The target is a bacterial serine hydrolase, possibly one domain of a longer protein.

Target sequence: MPRRVFIVHGFEGNPHGNWFDWLSAQVRAAGFQADALAMPNPERPTVSSWQFALDQHIGKPDENTFLVGHSLGCITLLHFLSRQQPEKIGGLVLAAGFADPLPPLPALDGYIKGAAPEFDILRKIQMPKHCIVSDDDTHVPPELTLSMAEKLKSPVTHIAKGGHLMASDGFTELPQAWEVLKPMLTG

Starting binder, a 67-residue minibinder and the first reference: DEEFEEVIDGALKMFLPYVEKYLRQAEDGDDDDDIENTLEEVLDLGEQIFKAIAEYERRERRRRRRR

A model of the two together, with the target as the first chain:
Amino acid sequence: MPRRVFIVHGFEGNPHGNWFDWLSAQVRAAGFQADALAMPNPERPTVSSWQFALDQHIGKPDENTFLVGHSLGCITLLHFLSRQQPEKIGGLVLAAGFADPLPPLPALDGYIKGAAPEFDILRKIQMPKHCIVSDDDTHVPPELTLSMAEKLKSPVTHIAKGGHLMASDGFTELPQAWEVLKPMLTG
Amino acid sequence: DEEFEEVIDGALKMFLPYVEKYLRQAEDGDDDDDIENTLEEVLDLGEQIFKAIAEYERRERRRRRRR
């Protein structure tokens, strides 16, 4: 079975934005499959439609499945894994994620509540995992990313001045994500 | 197709509880924002299921005509 990397964007995002095309190119250059998913209605997301998109494009995750999330995409992937409950996956990389309400963006409170991760289940999955936090993030307070990472028992990479890791913050590449993902793919 | 049927079956298992929740919230007179949020879940999921079925049938018709 081929090793496949799936990239899930955040609120108001798209599969070609930010660093997603760049990361896809790194994965493909290393000889693996990459799919950055176009999530439905990204400016008004629903938990059910985003979970269906994951079920449709990813199916049942297994040891050949590698998942990369940005922002809202992170909790979306955590909810997906909580539902699917695989014994093992290839890897999980979560950039600027959160699992708690965002004070700057209360419109997402309903989504966040409905996509609540089951951390007891997630900690039992056999998977390498890594979180990336931007210390000056004004969209996702960094303490929320660190809280999510602690609940996952995940190592963390800090970016001191990464903003929200968006193209508008200068992130059309994200070497920190590739540096942690590459050993998961090749190990 | 077994994989397609499994995906649709999973979607229907997700869909029905949202419909039941919507009907219960509307009957109980819950907050309008909560009712609207649940309705959005129902409508968006339904649309995605419909699109997936339509795409599957279109691909099956093309596969038959290529012969």

Every structure and every binding outcome here is computed; nothing was measured.

## Trial 1: E36I/Q48F

Q: Evaluate E36I/Q48F, two substitutions on the binder's helix 2: better binder, worse binder, or equivalent?

A: Worse binder, by a large predicted margin, so the reference stays. E36 makes only slight contact with the target's R44, and I36 makes none that lasts. Q48 sits against target P40 and F52; F48 keeps F52 but loses P40. Nearby, binder L45 loses both S48 and F52, while D34 gains a salt bridge to K113. A bulky aromatic at 48 may crowd L45 out, though the pair can't be separated.

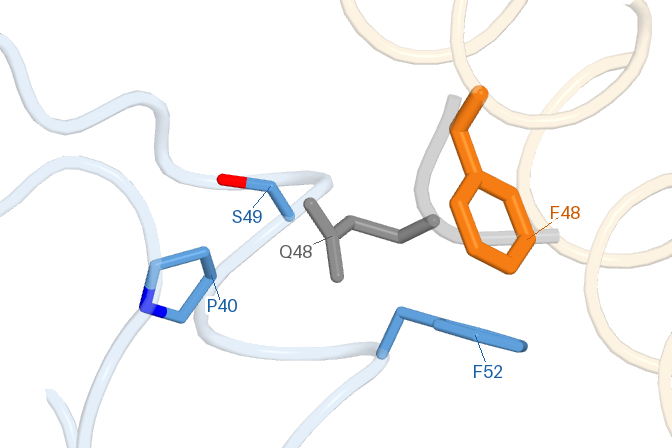
Q48F in close-up, with the old side chain gray, the new one orange, and target residues P40, S49 and F52 blue. The close-ups each come from a single predicted structure, whose polar contacts are dashed; the discussion ignores those that don't recur across predictions.

## Trial 2: E40A/Q48M

Q: Relative to the reference, is the E40A/Q48M variant a tighter or a looser binder of the target?

A: Neither; predicted affinity matches the reference, which is kept. E40, on helix 2, forms a salt bridge with the target's R44, and A40 can't. M48 holds on to P40 and F52 and adds S49 and A53, although binder I49 loses F52. Methionine's long nonpolar side chain may make up for the lost charge pair.

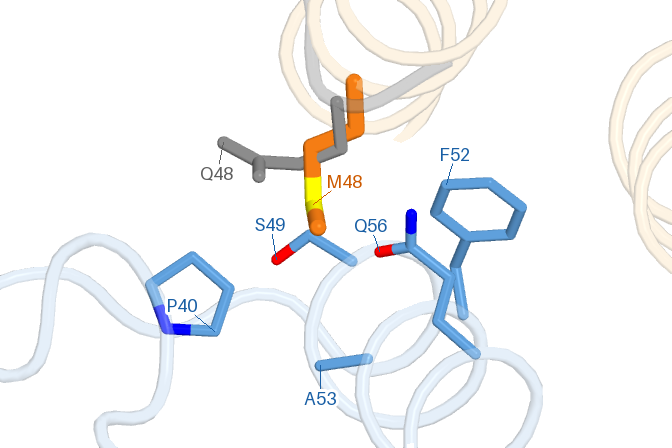
Q48M beside target residues P40, S49, F52, A53 and Q56.

## Trial 3: A11V/L45F

Q: Is A11V/L45F, one substitution on each helix, a gain-of-affinity change?

A: No, it is predicted to reduce affinity greatly, and the reference stands. The substituted residues keep their own contacts: V11 still meets target F52, and F45 still meets S48 and F52. The losses are next door, where binder V7 gives up F52 and Q56 and I49 gives up F52. M14 does gain F52, and Q48 gains S49. The added bulk probably pushes neighbors off F52, but which substitution matters more is unknown.

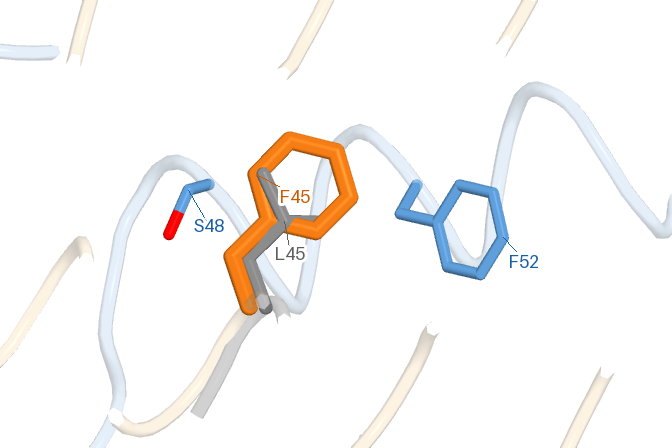
L45F beside target residues S48 and F52.

## Trial 4: I49W/A52M

Q: Is binding gained or reduced with I49W/A52M, both on helix 2?

A: Reduced, and by a lot, according to the prediction; the reference is unchanged. I49 and A52 both rest on the target's F52. W49 and M52 still do, and M52 also reaches Q56. Across on helix 1, however, V7 loses F52 and Q56, and M14 trades S48 for F52. As in the previous trial, larger side chains around F52 seem to cost the neighbors their places.

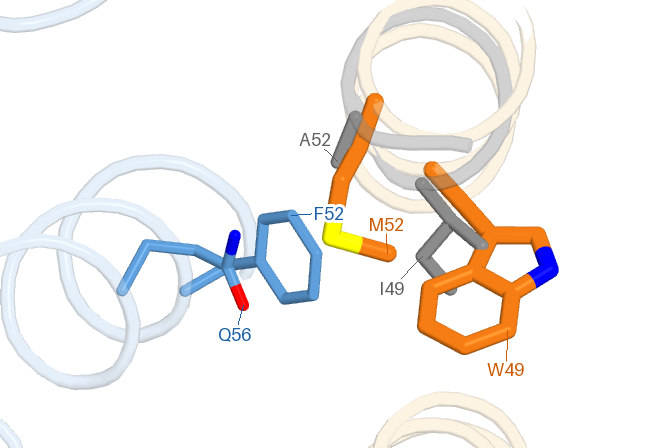
I49W and A52M beside target residues F52 and Q56.

## Trial 5: V7L/Q48E

Q: What's the binding verdict on V7L/Q48E?

A: Favorable: stronger binding is predicted, and this variant becomes the reference. The contacts don't explain why. L7, on helix 1, only grazes target F52 and Q56, where V7 sat firmly against both. E48 keeps P40 and F52 and adds S49. Elsewhere A11 loses F52, and M14 swaps S48 for F52. The two substitutions arrive together, so neither can claim the gain.

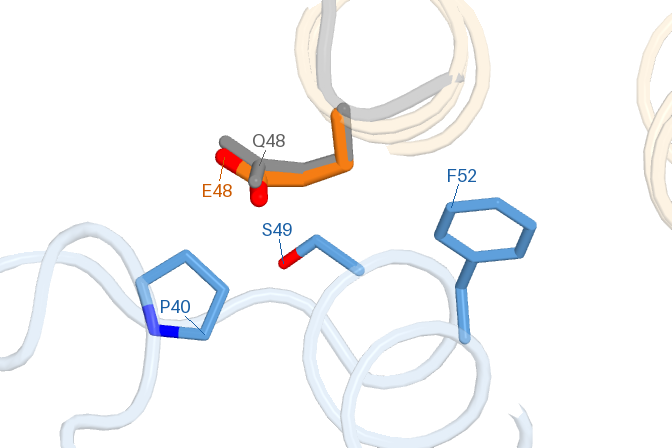
Q48E beside target residues P40, S49 and F52.

## Trial 6: E41R/E48N

Q: Will the target be bound less tightly after E41R/E48N?

A: Yes, far less tightly, by prediction, so the reference carries over. In the reference, E41 is the hub of helix 2. Its side chain hydrogen-bonds to S48 and to the target's backbone at V47 and S48, its own backbone bonds to S48 as well, and it packs against T46, V47 and S48. With R41 and N48, the model no longer places the binder reliably. Arginine is longer and reverses the charge, so it probably can't replace glutamate in that network, though N48 may share the blame.

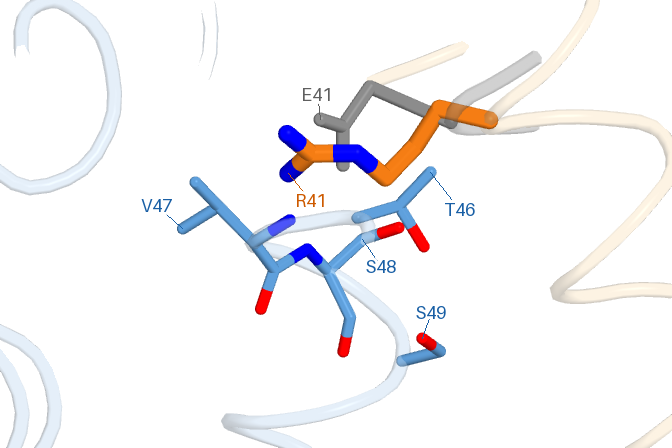
E41R, laid onto the earlier design's pose, beside target residues T46, V47, S48 and S49.

## Trial 7: P17G/E41N

Q: Evaluate P17G/E41N: better binder, worse binder, or equivalent?

A: Better binder, by prediction, and the new reference. N41 keeps every hydrogen bond E41 made to V47 and S48, along with its packing on T46 and S48; only the packing on V47 goes. Asparagine is shorter and uncharged but still polar, which seems to be enough here. P17, on helix 1, touches nothing on the target, and neither does G17. Meanwhile L7 settles firmly against F52, D55 and Q56. Which substitution drives the gain is not resolved.

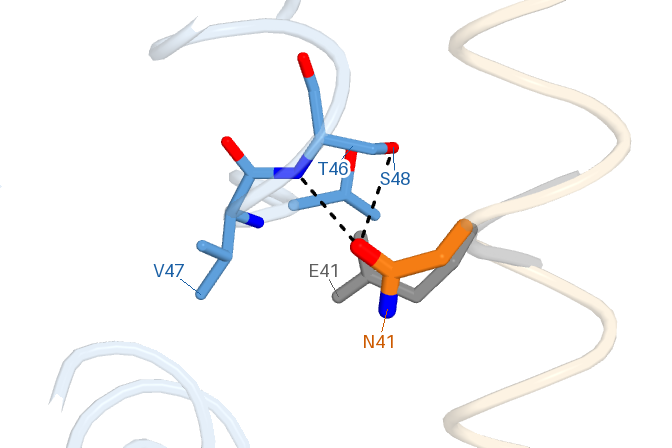
E41N beside target residues T46, V47 and S48.

## Trial 8: A11P/E40K

Q: Relative to the reference, does A11P/E40K give a tighter or a looser binder?

A: Looser, by prediction; the reference stays. P11 still rests on target F52, as A11 did. E40 lightly touches R44 and T46, and K40 touches only T46, just as lightly. The larger change is at L7, which loses F52, D55 and Q56. Proline fits poorly inside a helix, so it may disturb helix 1 and shift L7, though E40K could contribute.

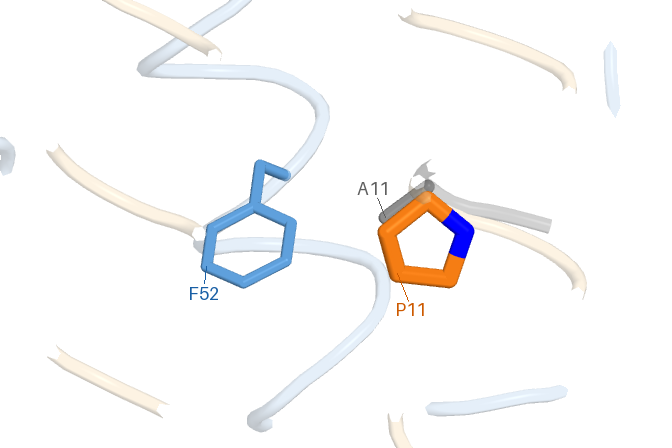
A11P beside target residue F52.

## Trial 9: A11G/R65H

Q: Is A11G/R65H a gain-of-affinity change?

A: No, predicted affinity is about the same, and the reference is kept. G11 has no side chain to press on the target's F52, so a firm contact becomes a faint one. R65, near the end of helix 2, doesn't touch the target, and nor does H65. Alanine's small methyl group probably adds little at position 11.

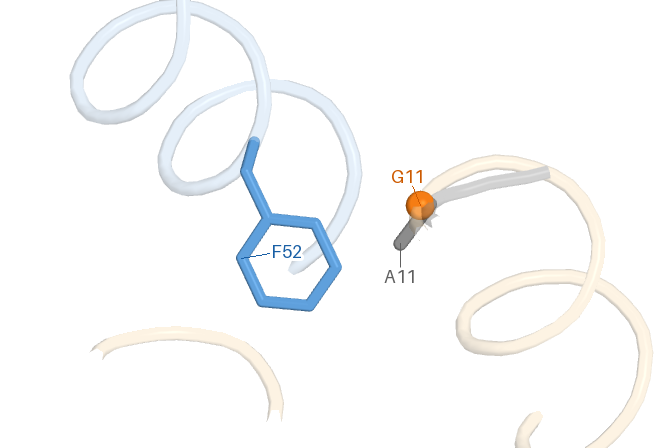
A11G beside target residue F52.

## Trial 10: L7D/L45T

Q: Is binding gained or reduced with L7D/L45T?

A: Reduced, with a large predicted drop, so the reference holds. L7 packs against target F52, D55 and Q56, and L45 against S48 and F52, one from each helix. With D7 and T45, the modelled complex is too uncertain to read contacts from. Both substitutions put polarity where a greasy side chain had met aromatic F52, and D7 would also bring negative charge close to the target's D55. That likely hurts, but the shares are unknown.

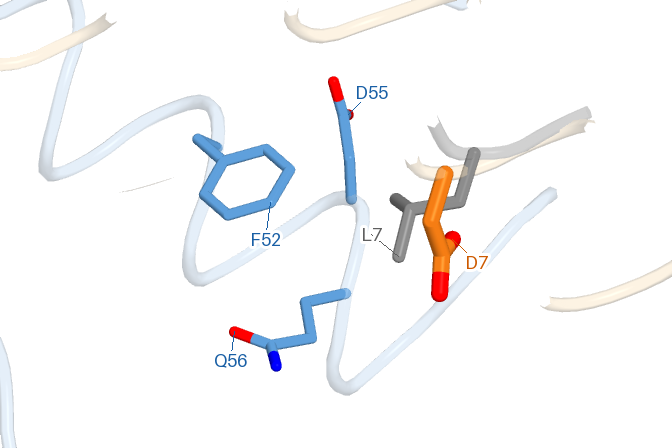
L7D, laid onto the earlier design's pose, beside target residues F52, D55 and Q56.

## Trial 11: A11D/E40G

Q: What's the binding verdict on A11D/E40G?

A: Unfavorable: much weaker binding is predicted, and the reference remains. A11 packs on target F52, while E40 only brushes R44 and T46. The variant's position on the target can't be modelled with confidence, so its contacts are unknown. A charged aspartate facing F52 is the likelier problem, since E40 contributes so little in the reference.

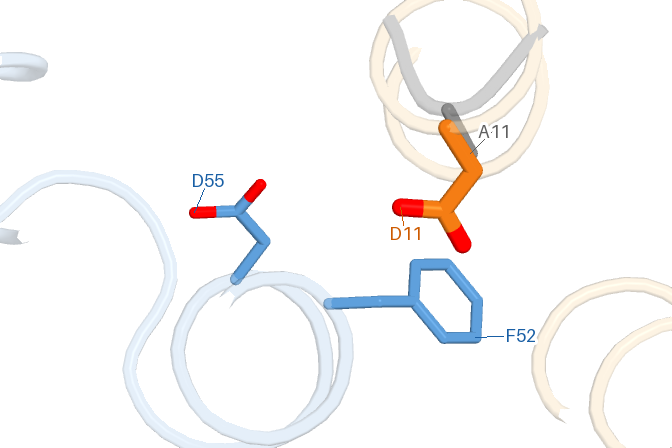
A11D, laid onto the earlier design's pose, beside target residues F52 and D55.

## Trial 12: I8N/N37H

Q: Will the target be bound less tightly after I8N/N37H?

A: Yes, less tightly, by prediction; the reference is not replaced. I8, on helix 1, makes slight contact with target F52, and N8 makes none that persists. On helix 2, H37 packs against G110 just as N37 did. Losing a nonpolar side chain near F52 may explain the drop, but the contact was weak to begin with.

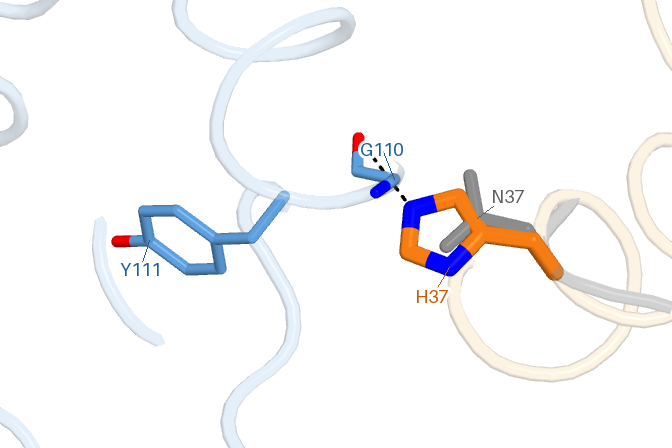
N37H beside target residues G110 and Y111.

## Trial 13: L45I/A52D

Q: Evaluate L45I/A52D: better binder, worse binder, or equivalent?

A: Worse binder, by a wide predicted margin, and the reference stays put. L45 packs on target S48 and F52, and A52 packs on F52. Neither I45 nor D52 can be placed with confidence. Isoleucine is as nonpolar as leucine, so the charge that D52 brings to F52 is the likelier culprit, though the pair doesn't prove it.

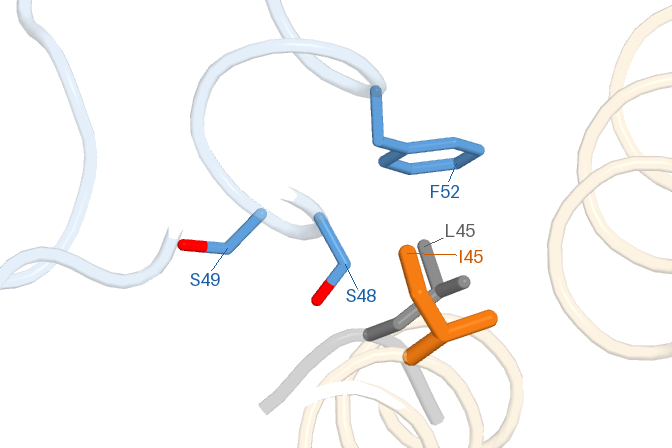
L45I beside target residues S48, S49 and F52.

## Trial 14: D34H/E55A

Q: Relative to the reference, is the D34H/E55A variant a tighter or a looser binder?

A: Neither; the prediction puts it about level, and the reference is retained. D34, on helix 2, forms a salt bridge with the target's K113, and H34 makes no lasting contact at all. E55 doesn't touch the target before or after becoming A55. The salt bridge therefore seems to add little to predicted affinity.

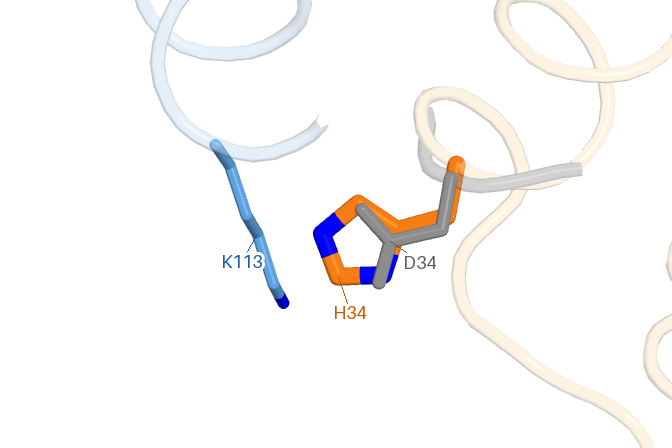
D34H beside target residue K113.

## Trial 15: I49T/A52D

Q: Is I49T/A52D a gain-of-affinity change?

A: No, it is predicted to reduce affinity sharply, leaving the reference in place. I49 only skims target F52 in this reference, whereas A52 packs on it. The variant yields no trustworthy placement on the target. A52D also appears in trial 13, with a different partner and a similar fall, which fits the idea that a charge is poorly tolerated against F52.

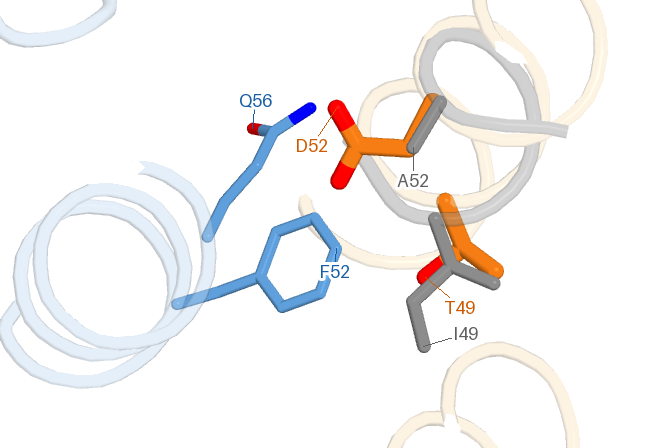
I49T and A52D, laid onto the earlier design's pose, beside target residues F52 and Q56.

## Trial 16: D34N/E48Q

Q: Is binding gained or reduced with D34N/E48Q?

A: Neither; it's predicted to be about the same, so the reference is final. N34 has no charge to pair with target K113 and merely brushes it. Q48 keeps E48's contacts with P40 and F52 and adds S49. Glutamine is close to glutamate in size and polarity, and the charge at 48 doesn't appear to matter much here.

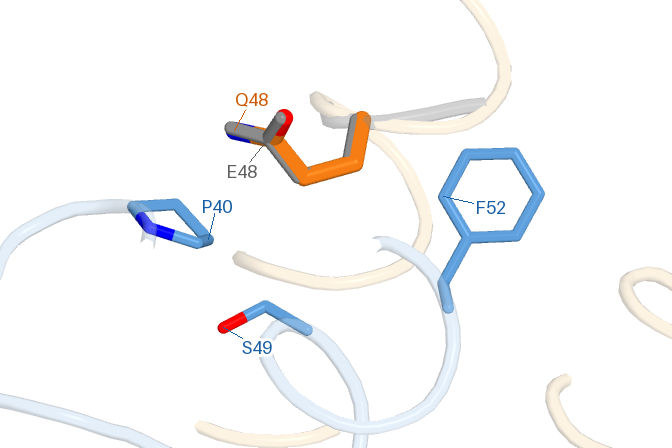
E48Q beside target residues P40, S49 and F52.

## The best design

The best design is the trial 7 variant, which carries V7L, P17G, E41N and Q48E. It is predicted to bind far better than the starting binder.

Final sequence: DEEFEELIDGALKMFLGYVEKYLRQAEDGDDDDDIENTLENVLDLGEEIFKAIAEYERRERRRRRRR

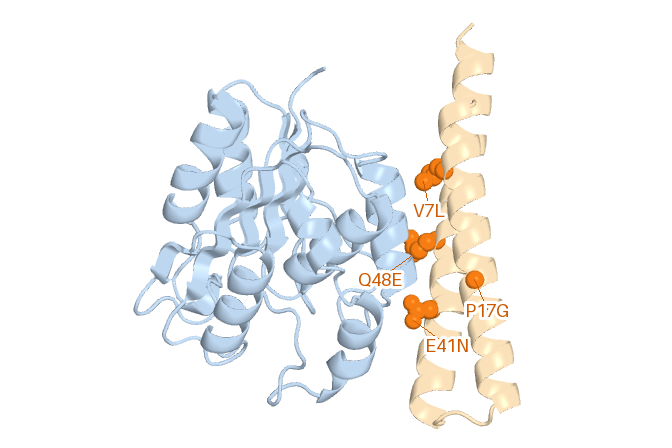
The whole final complex, with the target pale blue, the binder pale orange, and the side chains that differ from the start shown as orange spheres.

## What this target wants from a binder

The predictions favor two helices closing around the target's F52, with a polar anchor beside it. Binder positions 7, 11, 45 and 52 surround F52. Leucine suits 7 and 45, and small alanine suits 11 and 52. Larger side chains at 11, 45, 49 and 52 appear only in losing pairs, as do aspartates at 7, 11 and 52. Glycine at 11 is tolerated.

Position 41 is the anchor. It needs a polar side chain that can hydrogen-bond around V47 and S48: asparagine and glutamate both do this, while arginine appears in a sharp loss. Position 48, over P40 and F52, accepts glutamate, glutamine or methionine; phenylalanine and asparagine there come only with losses, each alongside another substitution.

Charge pairs at the rim look optional. Losing the one between D34 and K113 costs little, and so does losing E40's with R44 when M48 arrives with it. The predictions favor protecting the F52 contacts and the position 41 hydrogen bonds first, and avoiding bulk, charge or proline where the helices meet F52. Because most substitutions came in pairs, these are leanings to test one at a time.